User: What surface does my antibody Fv cover on PTS lactose transporter subunit IIA from Oceanobacillus?

Target: MEENQQNETPSLEASAFEIIALAGQAKSDTLVALKKVKVDEYEEARKLLKEANDLIVQASSVHLKLLSRLSENSEENLPFLVIHAEDHYSQASYSYELVSELLEIFEQKLSS

Starting Fv: VH: QVQLQESGPGLVKPSQTLSLTCTVSAYSITGGHQWNWIRQHPGKGLEWIGYIFYLDYTVYNPSLKSRVTISRDTSKNQFSLKLSSVTAADTAVYYCARAGVTQRDNSWGQGTTLTVSS VL: DIQMTQSPSSLSASVGDRVTITCRASQNVNTRLAWYQQKPGKVPKPLIYSASNLQSGVPSRFSGSGSGTDFTLTISSLQPEDVATYFCHQYEFSSSTFGAGTKLELK

This is the structural model for those sequences.
Amino acid sequence: MEENQQNETPSLEASAFEIIALAGQAKSDTLVALKKVKVDEYEEARKLLKEANDLIVQASSVHLKLLSRLSENSEENLPFLVIHAEDHYSQASYSYELVSELLEIFEQKLSS
Amino acid sequence: QVQLQESGPGLVKPSQTLSLTCTVSAYSITGGHQWNWIRQHPGKGLEWIGYIFYLDYTVYNPSLKSRVTISRDTSKNQFSLKLSSVTAADTAVYYCARAGVTQRDNSWGQGTTLTVSS
Amino acid sequence: DIQMTQSPSSLSASVGDRVTITCRASQNVNTRLAWYQQKPGKVPKPLIYSASNLQSGVPSRFSGSGSGTDFTLTISSLQPEDVATYFCHQYEFSSSTFGAGTKLELK
């Protein structure tokens, strides 16, 4: 909330594409992490999952700001693009949680 | 491995529009990567020009934005740079590059020299 | 506009030396900082992404550290093939800037 008024606020379109980029990279990292689990590279998988989580947190921050602005400017919005960005964010969040659980399960069962 | 190759005229006269094309192999440009143009002036550092992304969303360096257009032709797996009203200051090696938001495993082309001279 | 200041602008070191190159951003860039290596006549080669992560195939003697405004590239034991110019690169969504470079030479 401490935003400097001298800086330009990103357009709603720019914010939506930022979410798509961050979420897309997070999803990619989680899928690569799962491939590392398949070859017993659990520490590399954890590193990728940490990267994915950081990207999801960044996307969540942009997402909250976008939701706030949409409540103020609904007639000028690009609702389809925002819905699409929400889908990418949701997919990334789900993929992260699922792969995190799969890592833990396979490490415990296959390492023993 | 993805490969990128720049092509263009090599020489352009002042005030004209330069046009460069990057041909991408072994990877579709319709993927979720950022397709960048970067240039390097003689004996100087690197300057990012801009990129094209998903759904043809573009982002440009503010210092060049008024003169730059980046576009793509998905049927040829190519993306292009147009820079209008060139001067000698636009003489550089121009690179195309594929990048993700984290810059992990970025891929660069070989670069192509463009000279602006009368 | 974000300015990236690299130091030193050049340095000489012997094989086996620990080499440190720094990069300072004029504004907080979080961890969105990369390092590149460029040999004469060659295209820049990515070394480090997200401040501290090695790119694929980069030798483990290279490492990066820092966040916010101050960043460091370290070569733990210099090899002859490490002679190059090194650039830092900040990558925000609406702007991206490179440092002016650090030229590394052998003594």

Expert: It covers a largely helical face with a hydrophobic patch and acidic residues nearby. All structures and binding outcomes here are computed, not measured. Numbering runs sequentially along each chain, and residues without a VH or VL label are the target's.

In CDR-H2, VH F53, VH L55 and VH Y57 gather around F17, while VH Y54 touches I20 and hydrogen-bonds to H84. VH V101 and VL F93 meet L22, and VH R104 forms salt bridges with D29 and E51.

User: With that as the parent, how do VH L55->F, VH G100->S, VH R104->H and VL F93->N change affinity?

Expert: They probably lower it sharply. No reliable pose emerges, so explanations are inferences: mostly neutral histidine would poorly replace arginine's salt bridges, and asparagine offers L22 little hydrophobic surface.

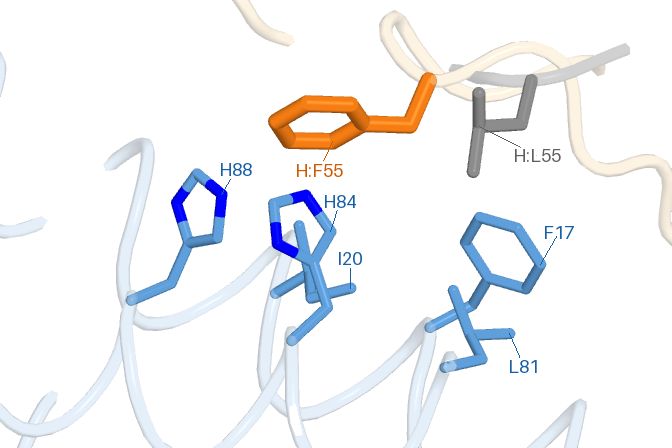
VH L55->F is shown near F17, I20 and H84, with the old side chain gray, the new orange and target residues blue. Throughout, dashed lines are the polar contacts of just the one model drawn; the text goes by what most predictions agree on, which may be fewer bonds.

User: Which way do VH F53->W, VH R104->H, VL N53->D and VL F93->Y shift affinity?

Expert: Downward; predicted affinity drops steeply. The mutant cannot be placed confidently. Removing a positive charge and adding aspartate near E51 may make this acidic region repulsive.

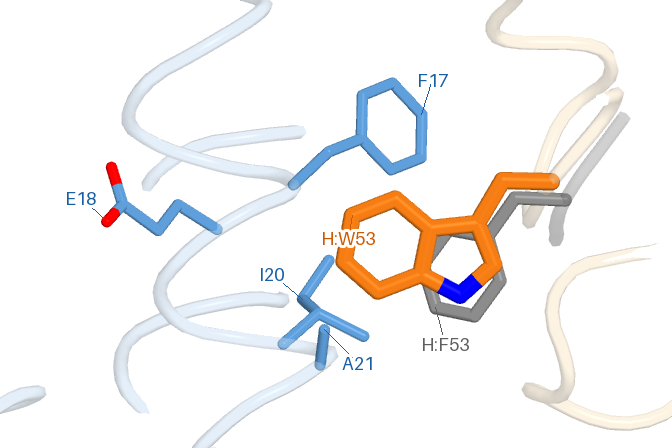
VH F53->W is overlaid on the parent's pose beside F17, I20 and A21.

User: Does the mutant with VH F53->G, VH R104->S, VL N53->T and VL F93->W bind better than the parent?

Expert: No, predicted binding declines greatly. Its geometry is uncertain, but glycine has no ring to cover F17, I20 and A21, and serine cannot form salt bridges.

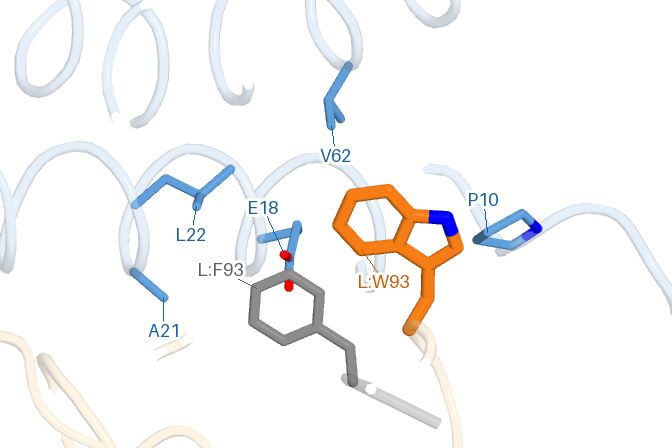
VL F93->W appears with E18, A21 and L22.

User: Could VH Y54->F, VH L55->F, VH Y57->Q and VH R104->K cost some grip?

Expert: Yes, the modelled grip loosens greatly, leaving no dependable pose. Lysine keeps the charge but may not span both acids as arginine does. Phenylalanine lacks tyrosine's hydroxyl for bonding to H84.

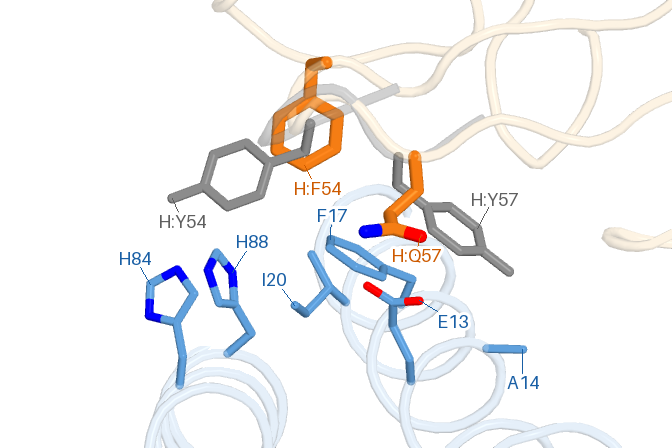
VH Y54->F and VH Y57->Q are overlaid on the parent's pose near E13, F17 and H84.

User: What do VH F53->W, VH L55->F, VH Y57->A and VH R104->N do to affinity?

Expert: They probably reduce it severely. The complex is unresolved; plausibly, alanine forfeits packing against E13 and F17, while asparagine leaves D29 and E51 without their countercharge.

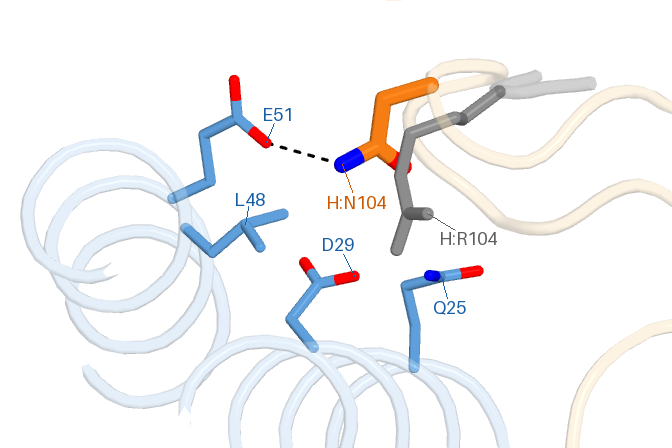
VH R104->N appears with Q25, D29 and E51.

User: Predict the direction for VH Y54->W, VH L55->M, VH R104->K and VL R32->G.

Expert: Downward, likely by a lot. No trustworthy structure results. Glycine cannot keep the hydrogen bond from VL R32 to Q58, and tryptophan might crowd H84.

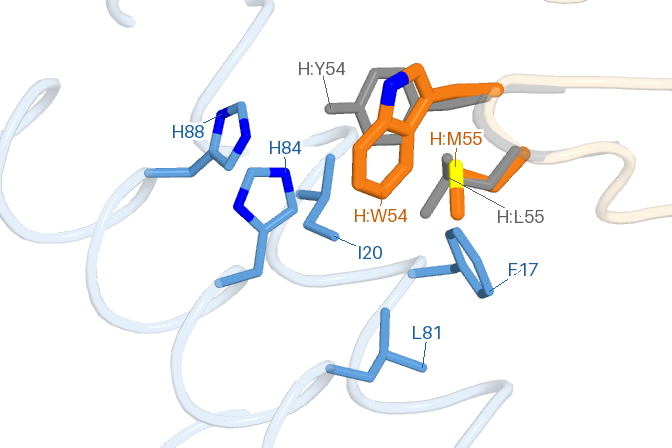
VH Y54->W and VH L55->M are overlaid on the parent's pose near F17, I20 and H84.

User: Do VH Y54->H, VH L55->I, VH G100->Y and VL F93->L improve on the parent?

Expert: No, predicted binding declines. VH H54 keeps the hydrogen bond to H84 but loses packing there, and VL L93 trades L22 for A21. VH I55 still meets F17, and VH Y100 now rests against Q25. Shrinking the aromatic side chains may outweigh that gain.

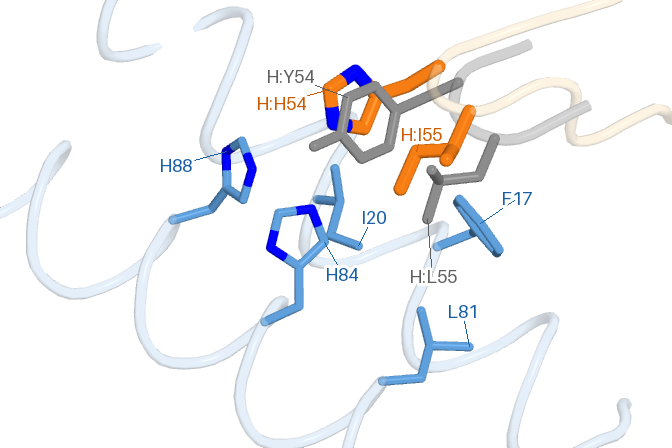
VH Y54->H and VH L55->I appear with F17, I20 and H84.

User: Might VH F53->L, VH Y54->F, VH V101->K and VL F93->K weaken the hold?

Expert: Yes, the expected hold is far weaker, with no settled pose. Both lysines replace hydrophobic partners of L22, where burying charge is probably costly.

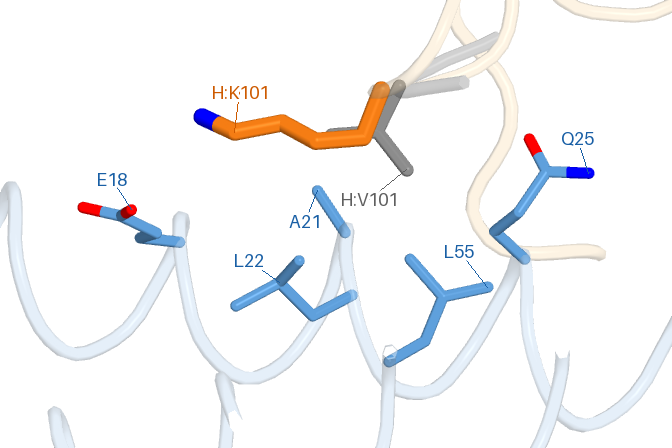
VH V101->K appears with A21, L22 and Q25.

User: How does affinity respond to VH L55->P, VH Y57->V, VH G100->T and VL R32->I?

Expert: It probably plunges, although VH R104 remains. The placement is uncertain, but proline may distort CDR-H2 beside F17, and isoleucine's side chain cannot hydrogen-bond to Q58.

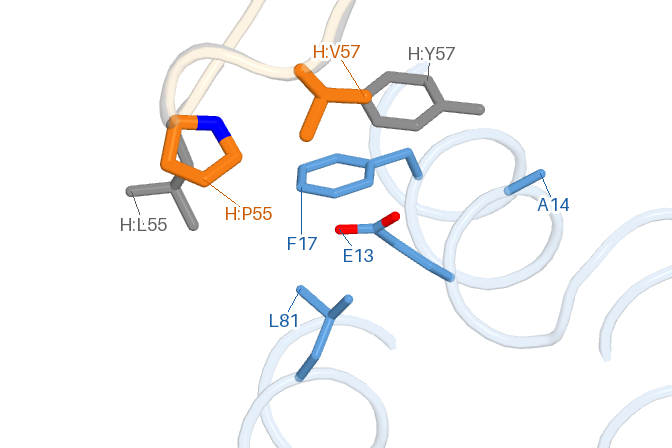
VH Y57->V and VH L55->P are overlaid on the parent's pose near E13, A14 and F17.

User: Where do VH Y57->I, VH G100->H, VH V101->Y and VL Y91->H move affinity?

Expert: Upward; affinity likely rises, and this mutant becomes the parent. In CDR-H3, where glycine only grazed Q25, VH H100 packs against it and hydrogen-bonds to D29 and E51. VH Y101 keeps valine's contacts, reaches target L55, and hydrogen-bonds to E18 and, through backbone, Q25. Polar rings seem suited to this mixed surface, though neither substitution is tested alone.

VH I57 keeps F17 and exchanges E13 for I20, while VL 91 has no stable contact before or after. The pose shifts, giving VH G32 a backbone hydrogen bond to S28 and separating VH Y54 from H84.

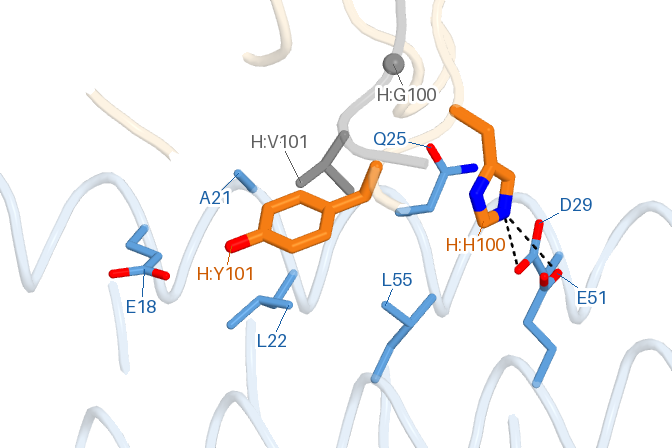
VH V101->Y and VH G100->H appear with E18, Q25, D29 and E51.

User: Against this parent, do VH Y27->R, VH L55->N, VH I57->L and VH Y101->D improve binding?

Expert: No, computed binding falls steeply, and no convincing pose remains. Aspartate would give up tyrosine's cover of A21 and L22 and could repel E18.

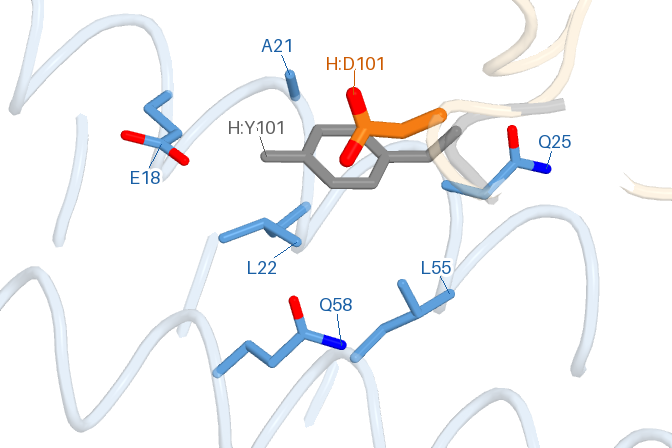
VH Y101->D is overlaid on the parent's pose near E18, L22 and Q25.

User: Could VH H33->T, VH Y54->E, VH L55->Y and VH T102->Y loosen the grip?

Expert: Yes, the predicted grip is much looser. The structure is in doubt, but glutamate would put charge where VH Y54 lies against I20 and H88, and the new tyrosines may not fit.

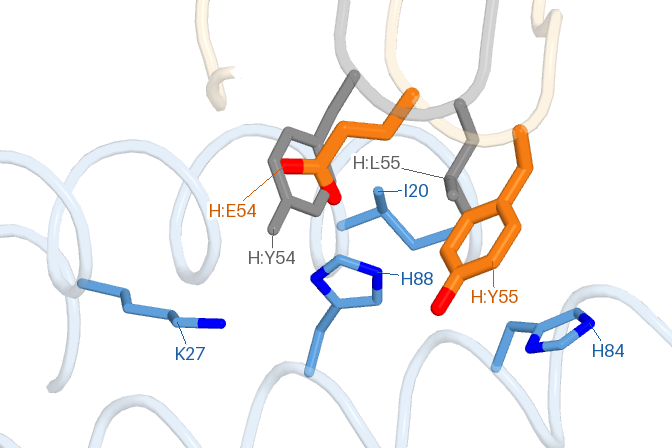
VH L55->Y and VH Y54->E appear with I20, H84 and H88.

User: How do VH F53->Y, VH Y54->R, VH A99->S and VH Y101->K affect affinity?

Expert: They probably cut it drastically, with no credible pose. Lysine could in principle pair with E18, but losing the tyrosine rings over I20 and L22 may matter more.

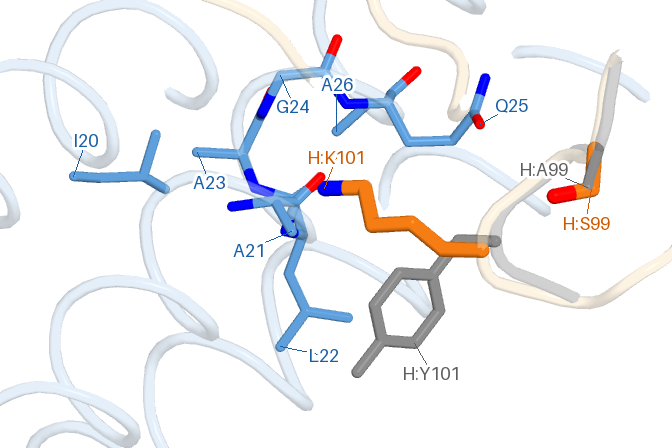
VH Y101->K and VH A99->S are overlaid on the parent's pose near A21, L22 and Q25.

User: Predict the shift for VH F53->W, VH L55->T, VL Q27->H and VL F93->N.

Expert: Downward; affinity likely drops far. In a shifted pose, VH W53 keeps A21 but loses I20, which VH Y54 and VH I57 also release. VH T55 leaves I20, H84 and H88, VL N93 leaves F17, E18 and A21, and VL H27 loses a faint touch on Q6. Uncovering the hydrophobic patch is a plausible cause.

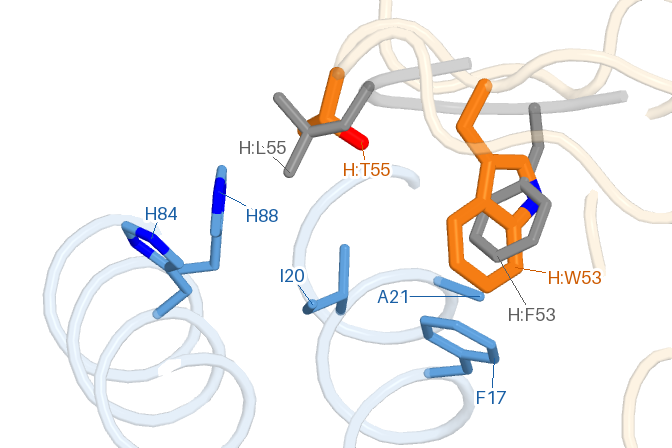
VH F53->W and VH L55->T appear with F17, I20, A21 and H84.

User: Is binding better than the parent's with VH G31->S, VH Y54->K, VH I57->L and VH Y101->G?

Expert: No, it is predicted to be far worse. The docking is unreliable, but glycine removes the side chain linking E18 and L22, and lysine probably suits I20 poorly.

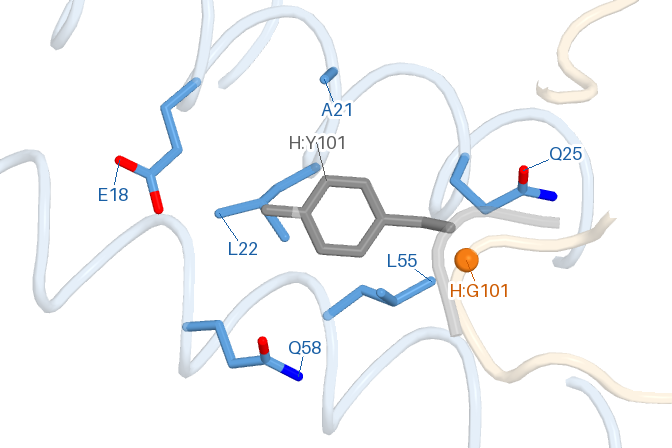
VH Y101->G appears with E18, A21, L22 and Q25.

User: Could VH G32->I, VH I57->Y, VL V29->I and VL S94->T cost grip?

Expert: No, the modelled grip tightens, making this mutant the parent. VH I32 trades the backbone bond to S28 for packing against G24. The restored VH Y57 covers E13, A14 and F17, releasing I20. VL T94 just brushes A14, and VL I29 makes no lasting contact.

As the pose shifts, VH L55 regains F17, VH T102 meets Q25 and VL Y49 hydrogen-bonds to E51, while VH H100 loses its bonds to D29 and E51. Broader packing may explain the net gain, but no single substitution can be credited.

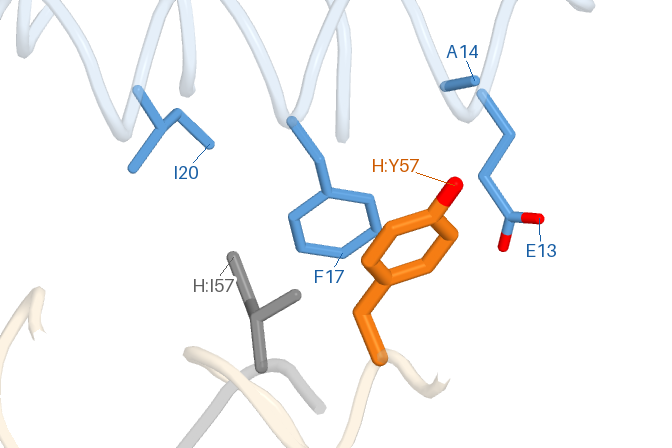
VH I57->Y appears with E13, A14, F17 and I20.

User: How do VH L55->I, VH Y57->L, VH Y101->H and VL Y49->F change affinity?

Expert: They probably lower it greatly. No firm pose is found, but histidine may fall short of E18, leucine offers less surface around F17, and phenylalanine lacks a hydroxyl for E51.

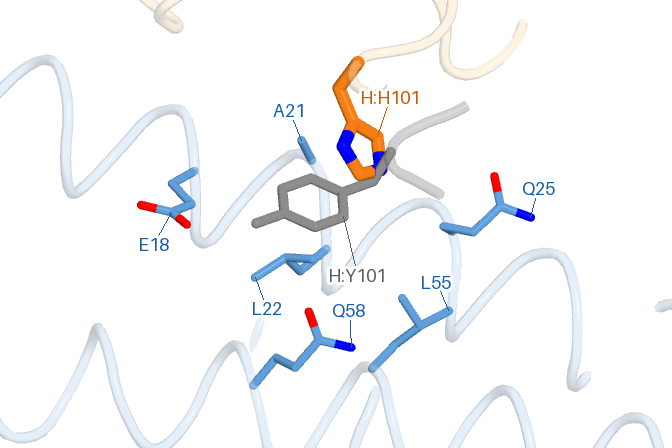
VH Y101->H appears with E18, L22 and Q25.

User: Which design is best overall, and what does this target want?

Expert: The current parent is best, with a confidently modelled interface and far better predicted binding than the start. It carries VH G32->I, VH G100->H, VH V101->Y, VL V29->I, VL Y91->H and VL S94->T.

Its sequence: VH: QVQLQESGPGLVKPSQTLSLTCTVSAYSITGIHQWNWIRQHPGKGLEWIGYIFYLDYTVYNPSLKSRVTISRDTSKNQFSLKLSSVTAADTAVYYCARAHYTQRDNSWGQGTTLTVSS VL: DIQMTQSPSSLSASVGDRVTITCRASQNINTRLAWYQQKPGKVPKPLIYSASNLQSGVPSRFSGSGSGTDFTLTISSLQPEDVATYFCHQHEFTSSTFGAGTKLELK

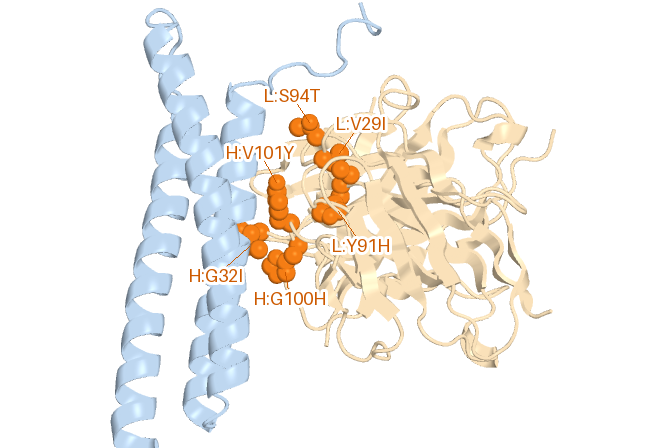
The final complex shows the target in pale blue, the binder in pale orange and side chains that differ from the start as orange spheres.

The predictions favor hydrophobic cover of F17, I20 and A21, shared among VH F53, VH L55, VH Y57 and VL F93, with VH I32 against G24. They favor tyrosine where packing meets hydrogen bonding: VH Y54 at H84 and H88, VH Y101 at E18 and L22, and VL Y49 at E51. VH H100 and VH T102 give Q25 polar neighbours, and VH R104 pairs with D29 and E51.

They disfavor mutants that replace that arginine, put charge at VH 54 or VH 101, or strip rings from the hydrophobic patch. Because the substitutions come in groups, each positional preference remains an inference.